# Substitutions in an antibody Fv against YabP

This site on the Clostridiaceae sporulation protein YabP poses a mixed chemical problem. Nonpolar side chains lie among acidic and basic ones across strands and loops, so a binder must cover greasy surface while leaving nearby charges paired or solvated. Structures and binding outcomes alike are computed here, and none has been tested experimentally.

Target sequence: MEGEKNINRFDKHSIKLDARKKLELTGVVEVISFSEESVTLETCMGGLLIKGSNMKVSVLNVENGDMCIDGFINSLAYVSKDKTKKESILKKMFK

Starting Fv: VH: QVQLVQSGAEVKKPGSSVKVSCKASGYTFKKHYMHWVRQAPGQGLEWMGIITPKNGLTYYNQRFKGRVTITADESTSTAYMELSSLRSEDTAVYYCARQDNLTLSLDYWGQGTLVTVSS VL: DIVMTQTPLSLSVTPGQPASISCRSSQSLVKMRGDQVLHWYLQKPGQSPQLLIYKASNRASGVPDRFSGSGSGTDFTLKISRVEAEDVGVYYCMQGLIMPTTFGQGTKLEIK

In silico complex, binder last:
């Protein structure tokens, strides 16, 4: 009963990384920033920093949160679940 | 009904800039990405870039990097594409096109804006 | 960038006859959920492009059922079962999987 009222039923977050070259994501809420070396996302399960090289991104599907990244993937790092701190940390990490 | 109405045709000299507008109506402007696509006479479609009107993030075709600037004004529901340092090969019809949220296709297109660059 | 290759680049078709246009991508267009992010557009003479088929096989609203799309992965086909005079124009495939979004070269359809 509690805890479920604000969760969009289409916002299940998952990732699939194939050969460190093709990253597919669901549950992406917003793209904060992107470059060929760094992509910063807000997901329904927290902020996500992706580092790599020659990264190219898809357009975010705003209805289901689907996103694709092609390129060499070096790391994926989730940040704090505290929404207020998460957003502040993501903006700082953008720099 | 969804409409994308673009500014009128332009004749420009090489080295100048052009800014094409695309006024959207019939939908919530900030909820849909806007693409820009051009077509030189007798040629195919060439994707130029995209803007996310919600937060203004842009992605440009690297072929145009440094010469194209895409912007949006949510208060007027208008997207803009500016192309600088014009060359004769930039003569083309320039289109704005809305991305559909469910299909991810370009479901509505503006009428096109002919930009002629003549020396 | 994902390269989209259309064949043929030109078709001349007798009215009432079928037509088939091929589009090949340099990499798979399948998303995690199975969607194929391949779209077809028709540009009639003097007009803006219009959406014909989305996600490989789904007809856009108002598109006659003589148009069908098929294929998966890297190979896609647009078929017109019986070509009519209003089908004249240039057909483009487009991938929407990864930016930059790319189009095929176009296939010009003419009536004999």
């Amino acid at each position: 009963m509690e805890g479920e009222k604000n969760i969009n039923r289409f916002d299940k977050h998952s990732i699939k990384l194939d050969a460190r070259k093709k990253l597919e994501l669901t549950g992406v809420v917003e793209v904060i920033s992107f470059s060929e070396e760094s992509v910063t996302l807000e997901t329904c399960m927290g902020g996500l920093l992706i580092k790599g090289s020659n990264m190219k991104v898809s357009v975010l599907n705003v209805e289901n949160g689907d996103m694709c990244i092609d390129g060499f993937i070096n790391s994926l790092a989730y940040v704090s679940k505290d929404k207020t701190k998460k957003e502040s940390i993501l903006k700082k990490m953008f720099k | 009904q969804v409409q994308l109405v673009q500014s009128g045709a332009e004749v420009k000299k090489p080295g100048s800039s052009v800014k094409v507008s695309c006024k959207a109506s019939g939908y919530t402007f900030k909820k849909h990405y806007m693409h820009w696509v051009r077509q030189a006479p007798g040629q195919g479609l060439e994707w130029m870039g995209i803007i996310t009107p919600k937060n203004g993030l842009t992605y440009y075709n690297q072929r145009f990097k440094g010469r194209v600037t895409i912007t949006a004004d949510e208060s007027t529901s208008t997207a803009y594409m500016e192309l600088s340092s014009l060359r004769s090969e930039d003569t083309a019809v320039y289109y704005c096109a809305r991305q559909d949220n469910l299909t991810l296709s370009l479901d509505y297109w503006g009428q096109g804006t002919l930009v002629t660059v003549s020396s | 960038d994902i390269v989209m290759t259309q064949t043929p680049l030109s078709l001349s078709v007798t009215p009432g006859q079928p037509a088939s246009i091929s589009c090949r991508s340099s990499q798979s267009l399948v998303k995690m959920r199975g969607d194929q992010v391949l779209h077809w557009y028709l540009q009639k003479p003097g007009q803006s492009p219009q959406l014909l088929i989305y996600k490989a096989s789904n007809r856009a609203s108002g598109v006659p059922d003589r148009f069908s799309g098929s294929g998966s992965g890297t190979d896609f086909t647009l078929k017109i079962s019986r070509v009519e005079a209003e089908d004249v124009g240039v057909y483009y495939c487009m991938q929407g999987l990864i930016m930059p979004t790319t189009f095929g070269q176009g296939t010009k359809l003419e009536i004999k």

Numbering is sequential along each chain. Binder residues carry VH or VL, and unlabelled residues belong to the target.

## VH T58I

In CDR-H2, VH T58 only grazes target F34. For the isoleucine mutant, predicted affinity falls relative to the parent, the best design so far. The mutant has no reliable pose, and so slight an original contact does not explain the loss. Threonine stays.

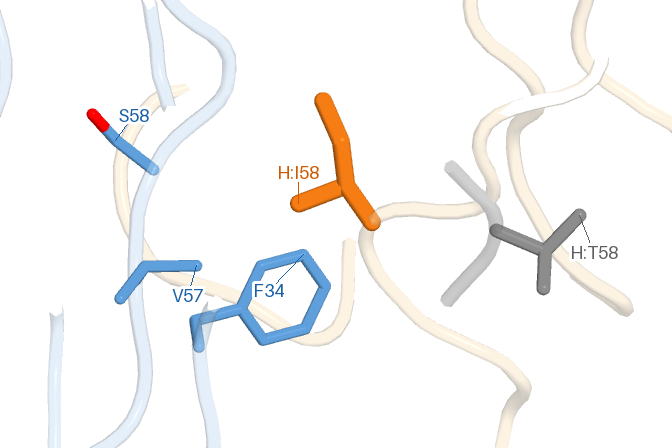
VH T58I overlaid on the parent's pose near target F34, V57 and S58, with the old side chain gray, the new one orange and target residues blue. In every panel, a dashed line is a polar contact in that particular model; the discussion ignores those that don't recur across predictions.

## VL S28N

VL S28, in CDR-L1, brushes target K22. The asparagine mutant has about the parent's predicted affinity and is not kept. The new side chain finds no steady partner, suggesting a peripheral position. Some contacts elsewhere lapse without evident cost, including the salt bridge from VL K31 to D66.

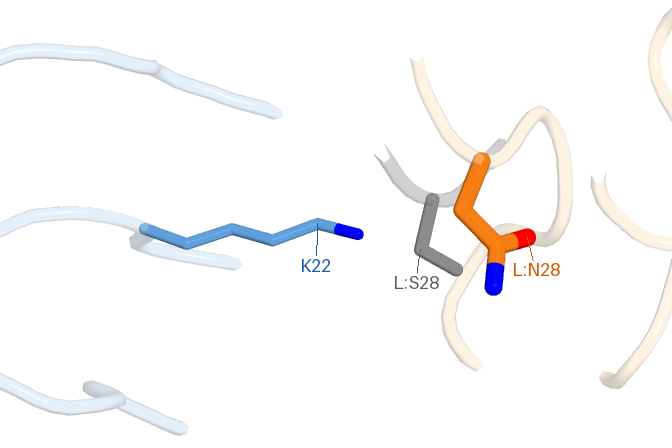
VL S28N beside target K22.

## VL V30Y

In the same loop, VL V30 lies just within reach of K22 and E24. With tyrosine in place, the Fv is expected to bind about the same, so valine stays. The ring makes the same marginal contacts and probably buries little extra surface.

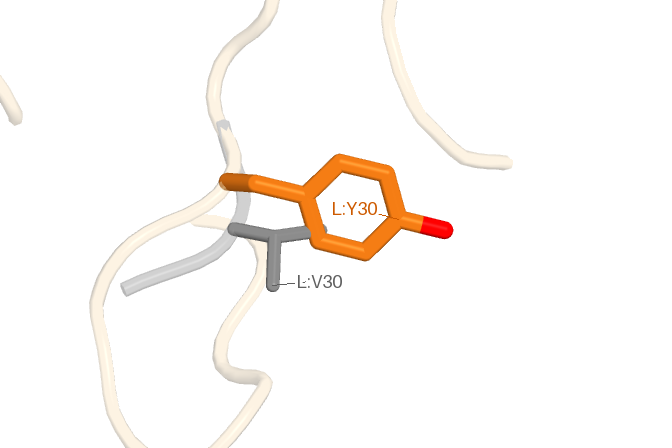
VL V30Y, with no target residue close enough to draw.

## VH N101V and VL I98V

VH N101 in CDR-H3 skims N61, V62 and E63, while VL I98 in CDR-L3 rests against S58, C68, I69 and D70. For the double valine mutant, predicted affinity falls sharply, and neither substitution is kept. No dependable pose emerges. Shortening the isoleucine may loosen its packing, but either change could be responsible.

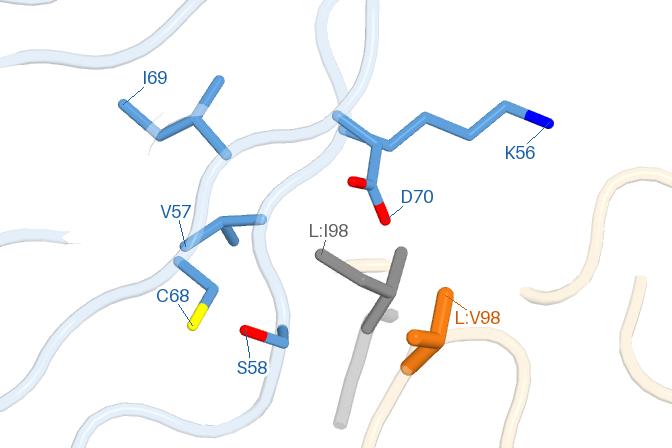
VL I98V among target K56, V57, S58, C68, I69 and D70.

## VH L102K

VH L102, in CDR-H3, lies against the acidic E63. The lysine mutant has higher predicted affinity and becomes the parent. Lysine still packs against E63, and its positive charge probably suits that neighbor better, although no salt bridge appears. Elsewhere, VL K31 gains contact with C68 and loses its salt bridge to D66.

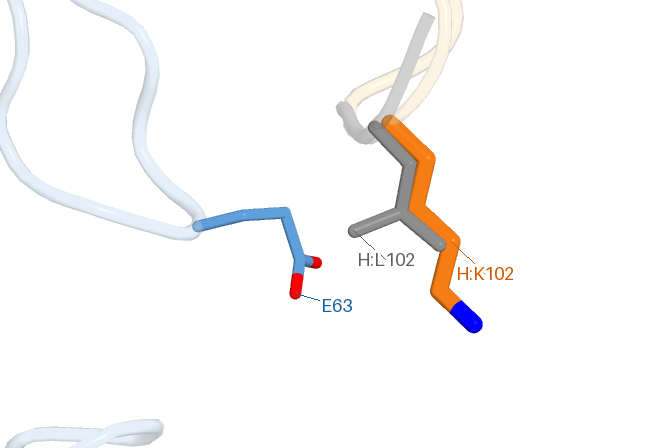
VH L102K beside target E63.

## VL I98S

In this parent, VL I98 contacts K56, V57, S58, C68 and D70. With serine in place, the Fv is expected to bind far worse, and isoleucine stays. The mutant cannot be placed with confidence. A small polar group probably cannot replace the nonpolar bulk covering this patch.

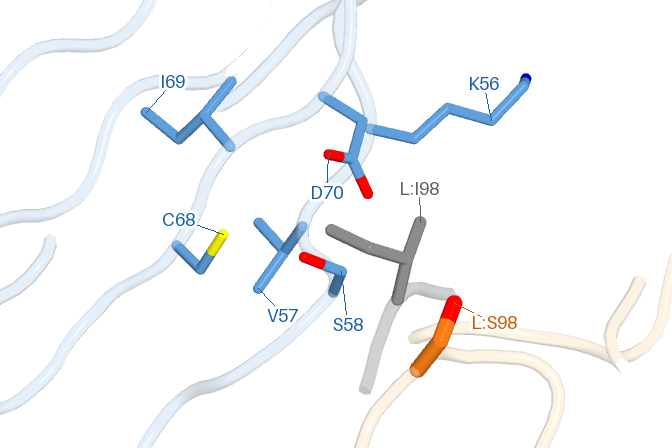
VL I98S among target K56, V57, S58, C68, I69 and D70.

## VL Q27R

VL Q27, in CDR-L1, hydrogen-bonds to D70. For the arginine mutant, predicted affinity stays level, and the parent is unchanged. Arginine forms a salt bridge with D70 but also presses against the positively charged K22, so attraction and repulsion may cancel.

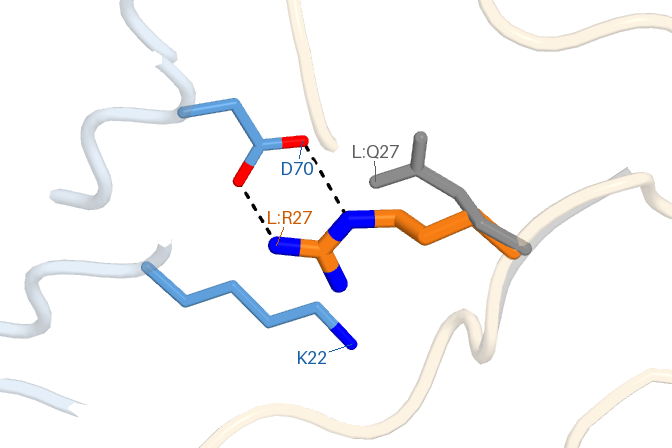
VL Q27R near target K22 and D70.

## VL R33L

VL R33, also in CDR-L1, lies against D66 and forms a salt bridge with it. The leucine mutant has much lower predicted affinity and is set aside. It yields no trustworthy pose, plausibly because leucine offers the carboxylate neither a charge nor a hydrogen bond.

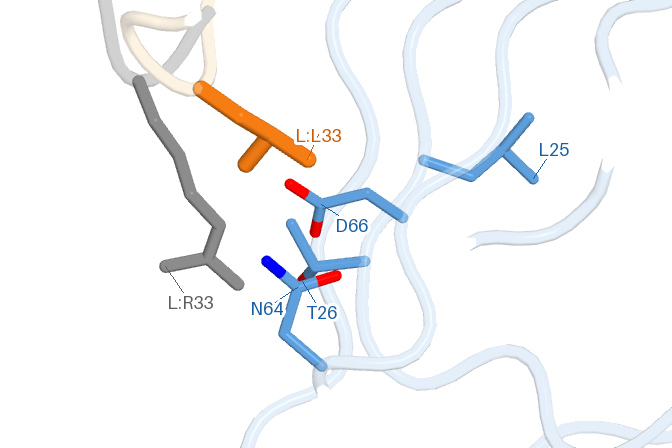
VL R33L overlaid on the parent's pose near target L25, T26, N64 and D66.

## VL R33Q and VL P100T

Here the arginine paired with D66 becomes glutamine, and VL P100, which grazes K56 from CDR-L3, becomes threonine. With both in place, the Fv is expected to bind far worse, and neither is kept. The pose is uncertain. The lost salt bridge could be to blame, as could a loop loosened by removing proline.

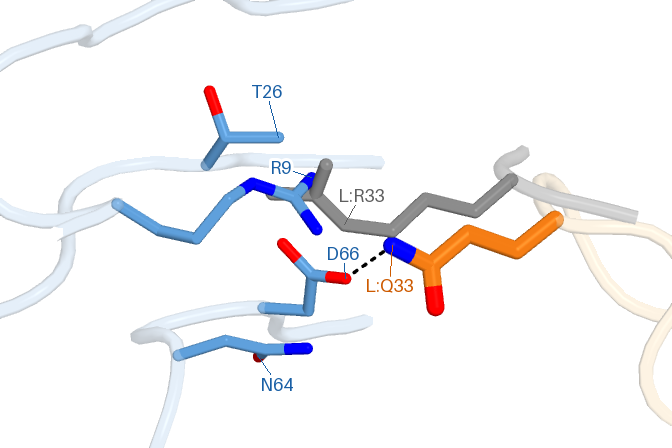
VL R33Q near target R9, T26, N64 and D66.

## VH L57A

VH L57, in CDR-H2, sits against V31, S33 and F34. For the alanine mutant, predicted affinity rises, making it the new parent. Alanine only brushes V31, I32 and F34, while VL M99 gains packing against F34 and VL M32 against D66. The smaller side chain may let the Fv settle differently, though hydrogen bonds to L60 and E24 are lost and the contacts do not fully explain the gain.

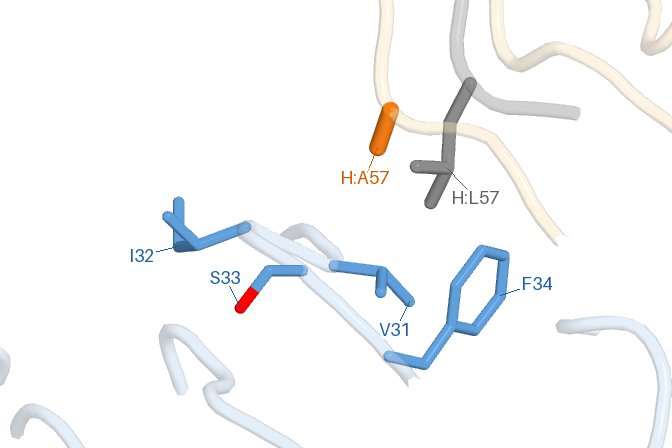
VH L57A beside target V31, I32, S33 and F34.

## VL K31F and VL T101F

By now VL K31 in CDR-L1 only skims S58, V59 and D66, and VL T101 in CDR-L3 has no steady target contact. The double phenylalanine mutant has higher predicted affinity, and both substitutions carry forward.

VL F31 spreads over S58, V59, D66, M67 and C68, while VL F101 reaches V59. VL L97 gains a backbone hydrogen bond with V59, as VH Y33 and VL M99 give up their packing there. The rings probably bury this nonpolar patch more effectively, but this mutant cannot apportion the credit.

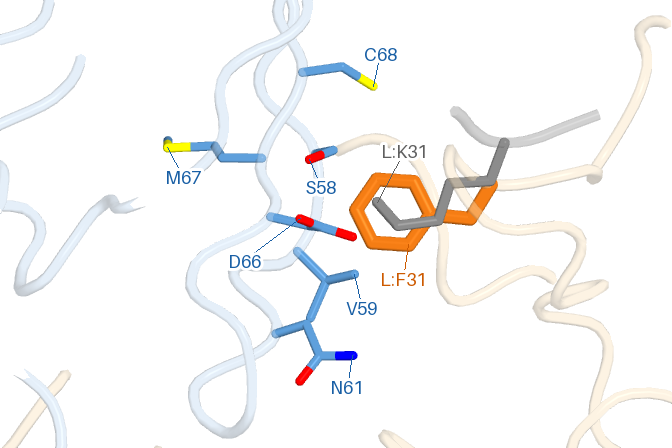
VL K31F among target S58, V59, N61, D66, M67 and C68.

## VL R33H and VL I98L

VL R33 now packs against N64 and D66, keeping its salt bridge, and VL I98 touches K56 and S58. With histidine and leucine in their places, the Fv is expected to bind about the same, so the parent stands. Histidine hydrogen-bonds to D66, and leucine covers K56, V57, S58 and D70. Each seems to preserve its predecessor's role, although opposing effects could be hidden in the pair.

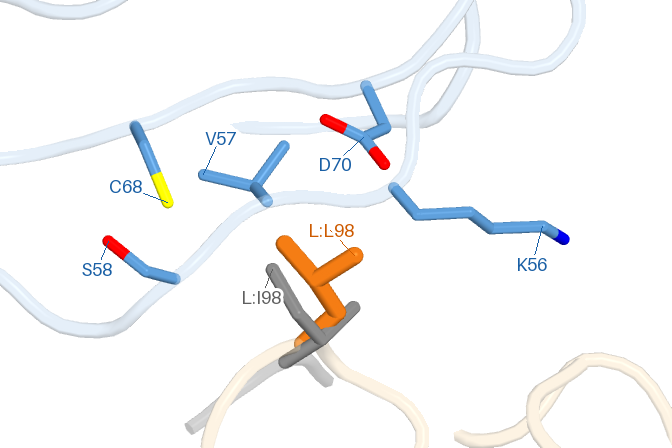
VL I98L among target K56, V57, S58, C68 and D70.

## VH Y59P and VL F31R

VH Y59, in CDR-H2, rests on F34 and S35, while VL F31 covers the patch around V59 and C68. For the mutant with proline and arginine, predicted affinity falls steeply, and both are dropped. There is no reliable pose to inspect. Proline may distort the backbone and arginine may force a charge onto nonpolar surface, but their effects cannot be separated.

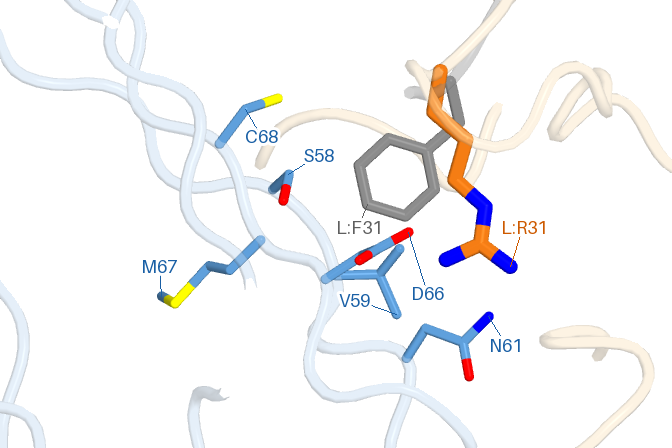
VL F31R overlaid on the parent's pose near target S58, V59, N61, D66, M67 and C68.

## VH K102S and VL M32F

VH K102 lies against E63, and VL M32, in CDR-L1, contacts E24, L25, D66 and M67. This double mutant has lower predicted affinity than the parent and is not kept. Serine scarcely reaches E63, while phenylalanine meets E24, T26 and D66 but misses L25 and M67. The lost charge, a poorer fit of the rigid ring, or both may account for it.

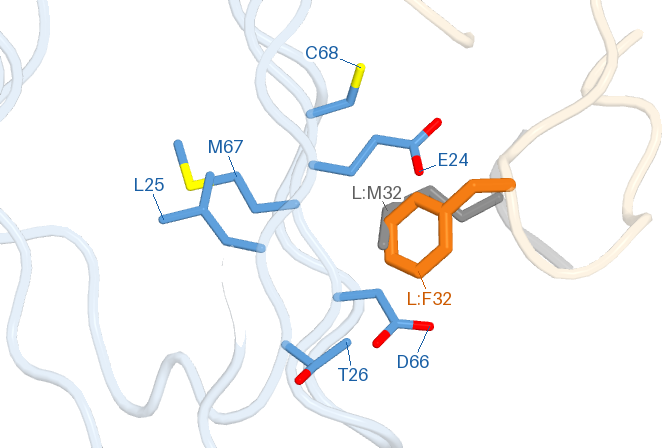
VL M32F near target E24, L25, T26, D66, M67 and C68.

## VL F31V

This substitution alone replaces the ring spanning S58, V59, D66, M67 and C68. With valine in place, the Fv is expected to bind worse, so phenylalanine stays. Valine makes no steady target contact, and neighboring VL M32 loses L25 and M67. The position seems to need reach as well as nonpolar character.

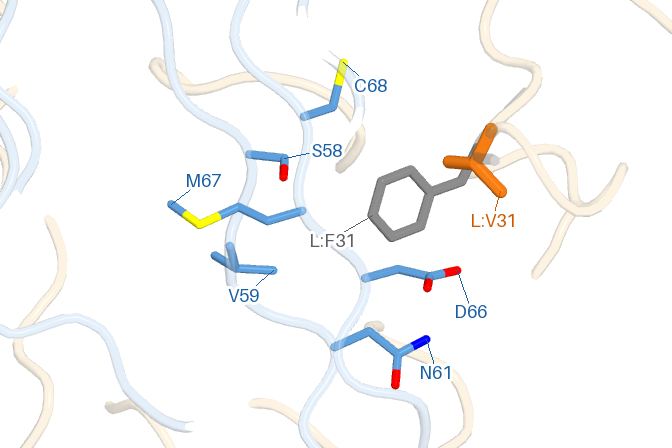
VL F31V near target S58, V59, N61, D66, M67 and C68.

## The design with VH L57A, VH L102K, VL K31F and VL T101F

The best design carries these substitutions and is predicted to bind far better than the starting Fv.

Final Fv: VH: QVQLVQSGAEVKKPGSSVKVSCKASGYTFKKHYMHWVRQAPGQGLEWMGIITPKNGATYYNQRFKGRVTITADESTSTAYMELSSLRSEDTAVYYCARQDNKTLSLDYWGQGTLVTVSS VL: DIVMTQTPLSLSVTPGQPASISCRSSQSLVFMRGDQVLHWYLQKPGQSPQLLIYKASNRASGVPDRFSGSGSGTDFTLKISRVEAEDVGVYYCMQGLIMPFTFGQGTKLEIK

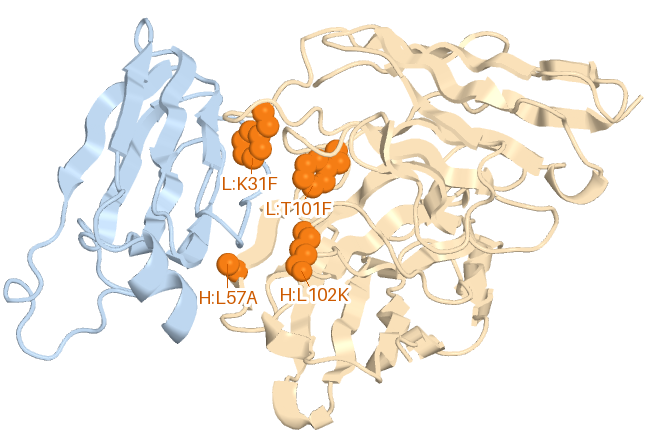
The final complex, with YabP pale blue, the Fv pale orange and side chains that differ from the start as orange spheres.

## What this target wants

The predictions favor an interface carried largely by CDR-L1 and CDR-L3. They prefer an aromatic ring at VL 31 over V59, M67 and C68, and a large aliphatic side chain at VL 98 beside K56 and S58. VL 33 does best as a polar partner for D66, either arginine or perhaps histidine. Backbone hydrogen bonds from VL L97 and VL M99 to V59 and V57 hold CDR-L3 along the target loop. VL M32 and VL F101 add packing, though neither is tested alone.

On VH, the predictions favor lysine over leucine at position 102, beside E63, and alanine over leucine at position 57, with VH Y59 left against F34. They argue against shrinking VL 31, making VL 98 small and polar, facing D66 with a nonpolar residue at VL 33, or putting isoleucine at VH 58. A new salt bridge that also brings like charges together offers no predicted gain.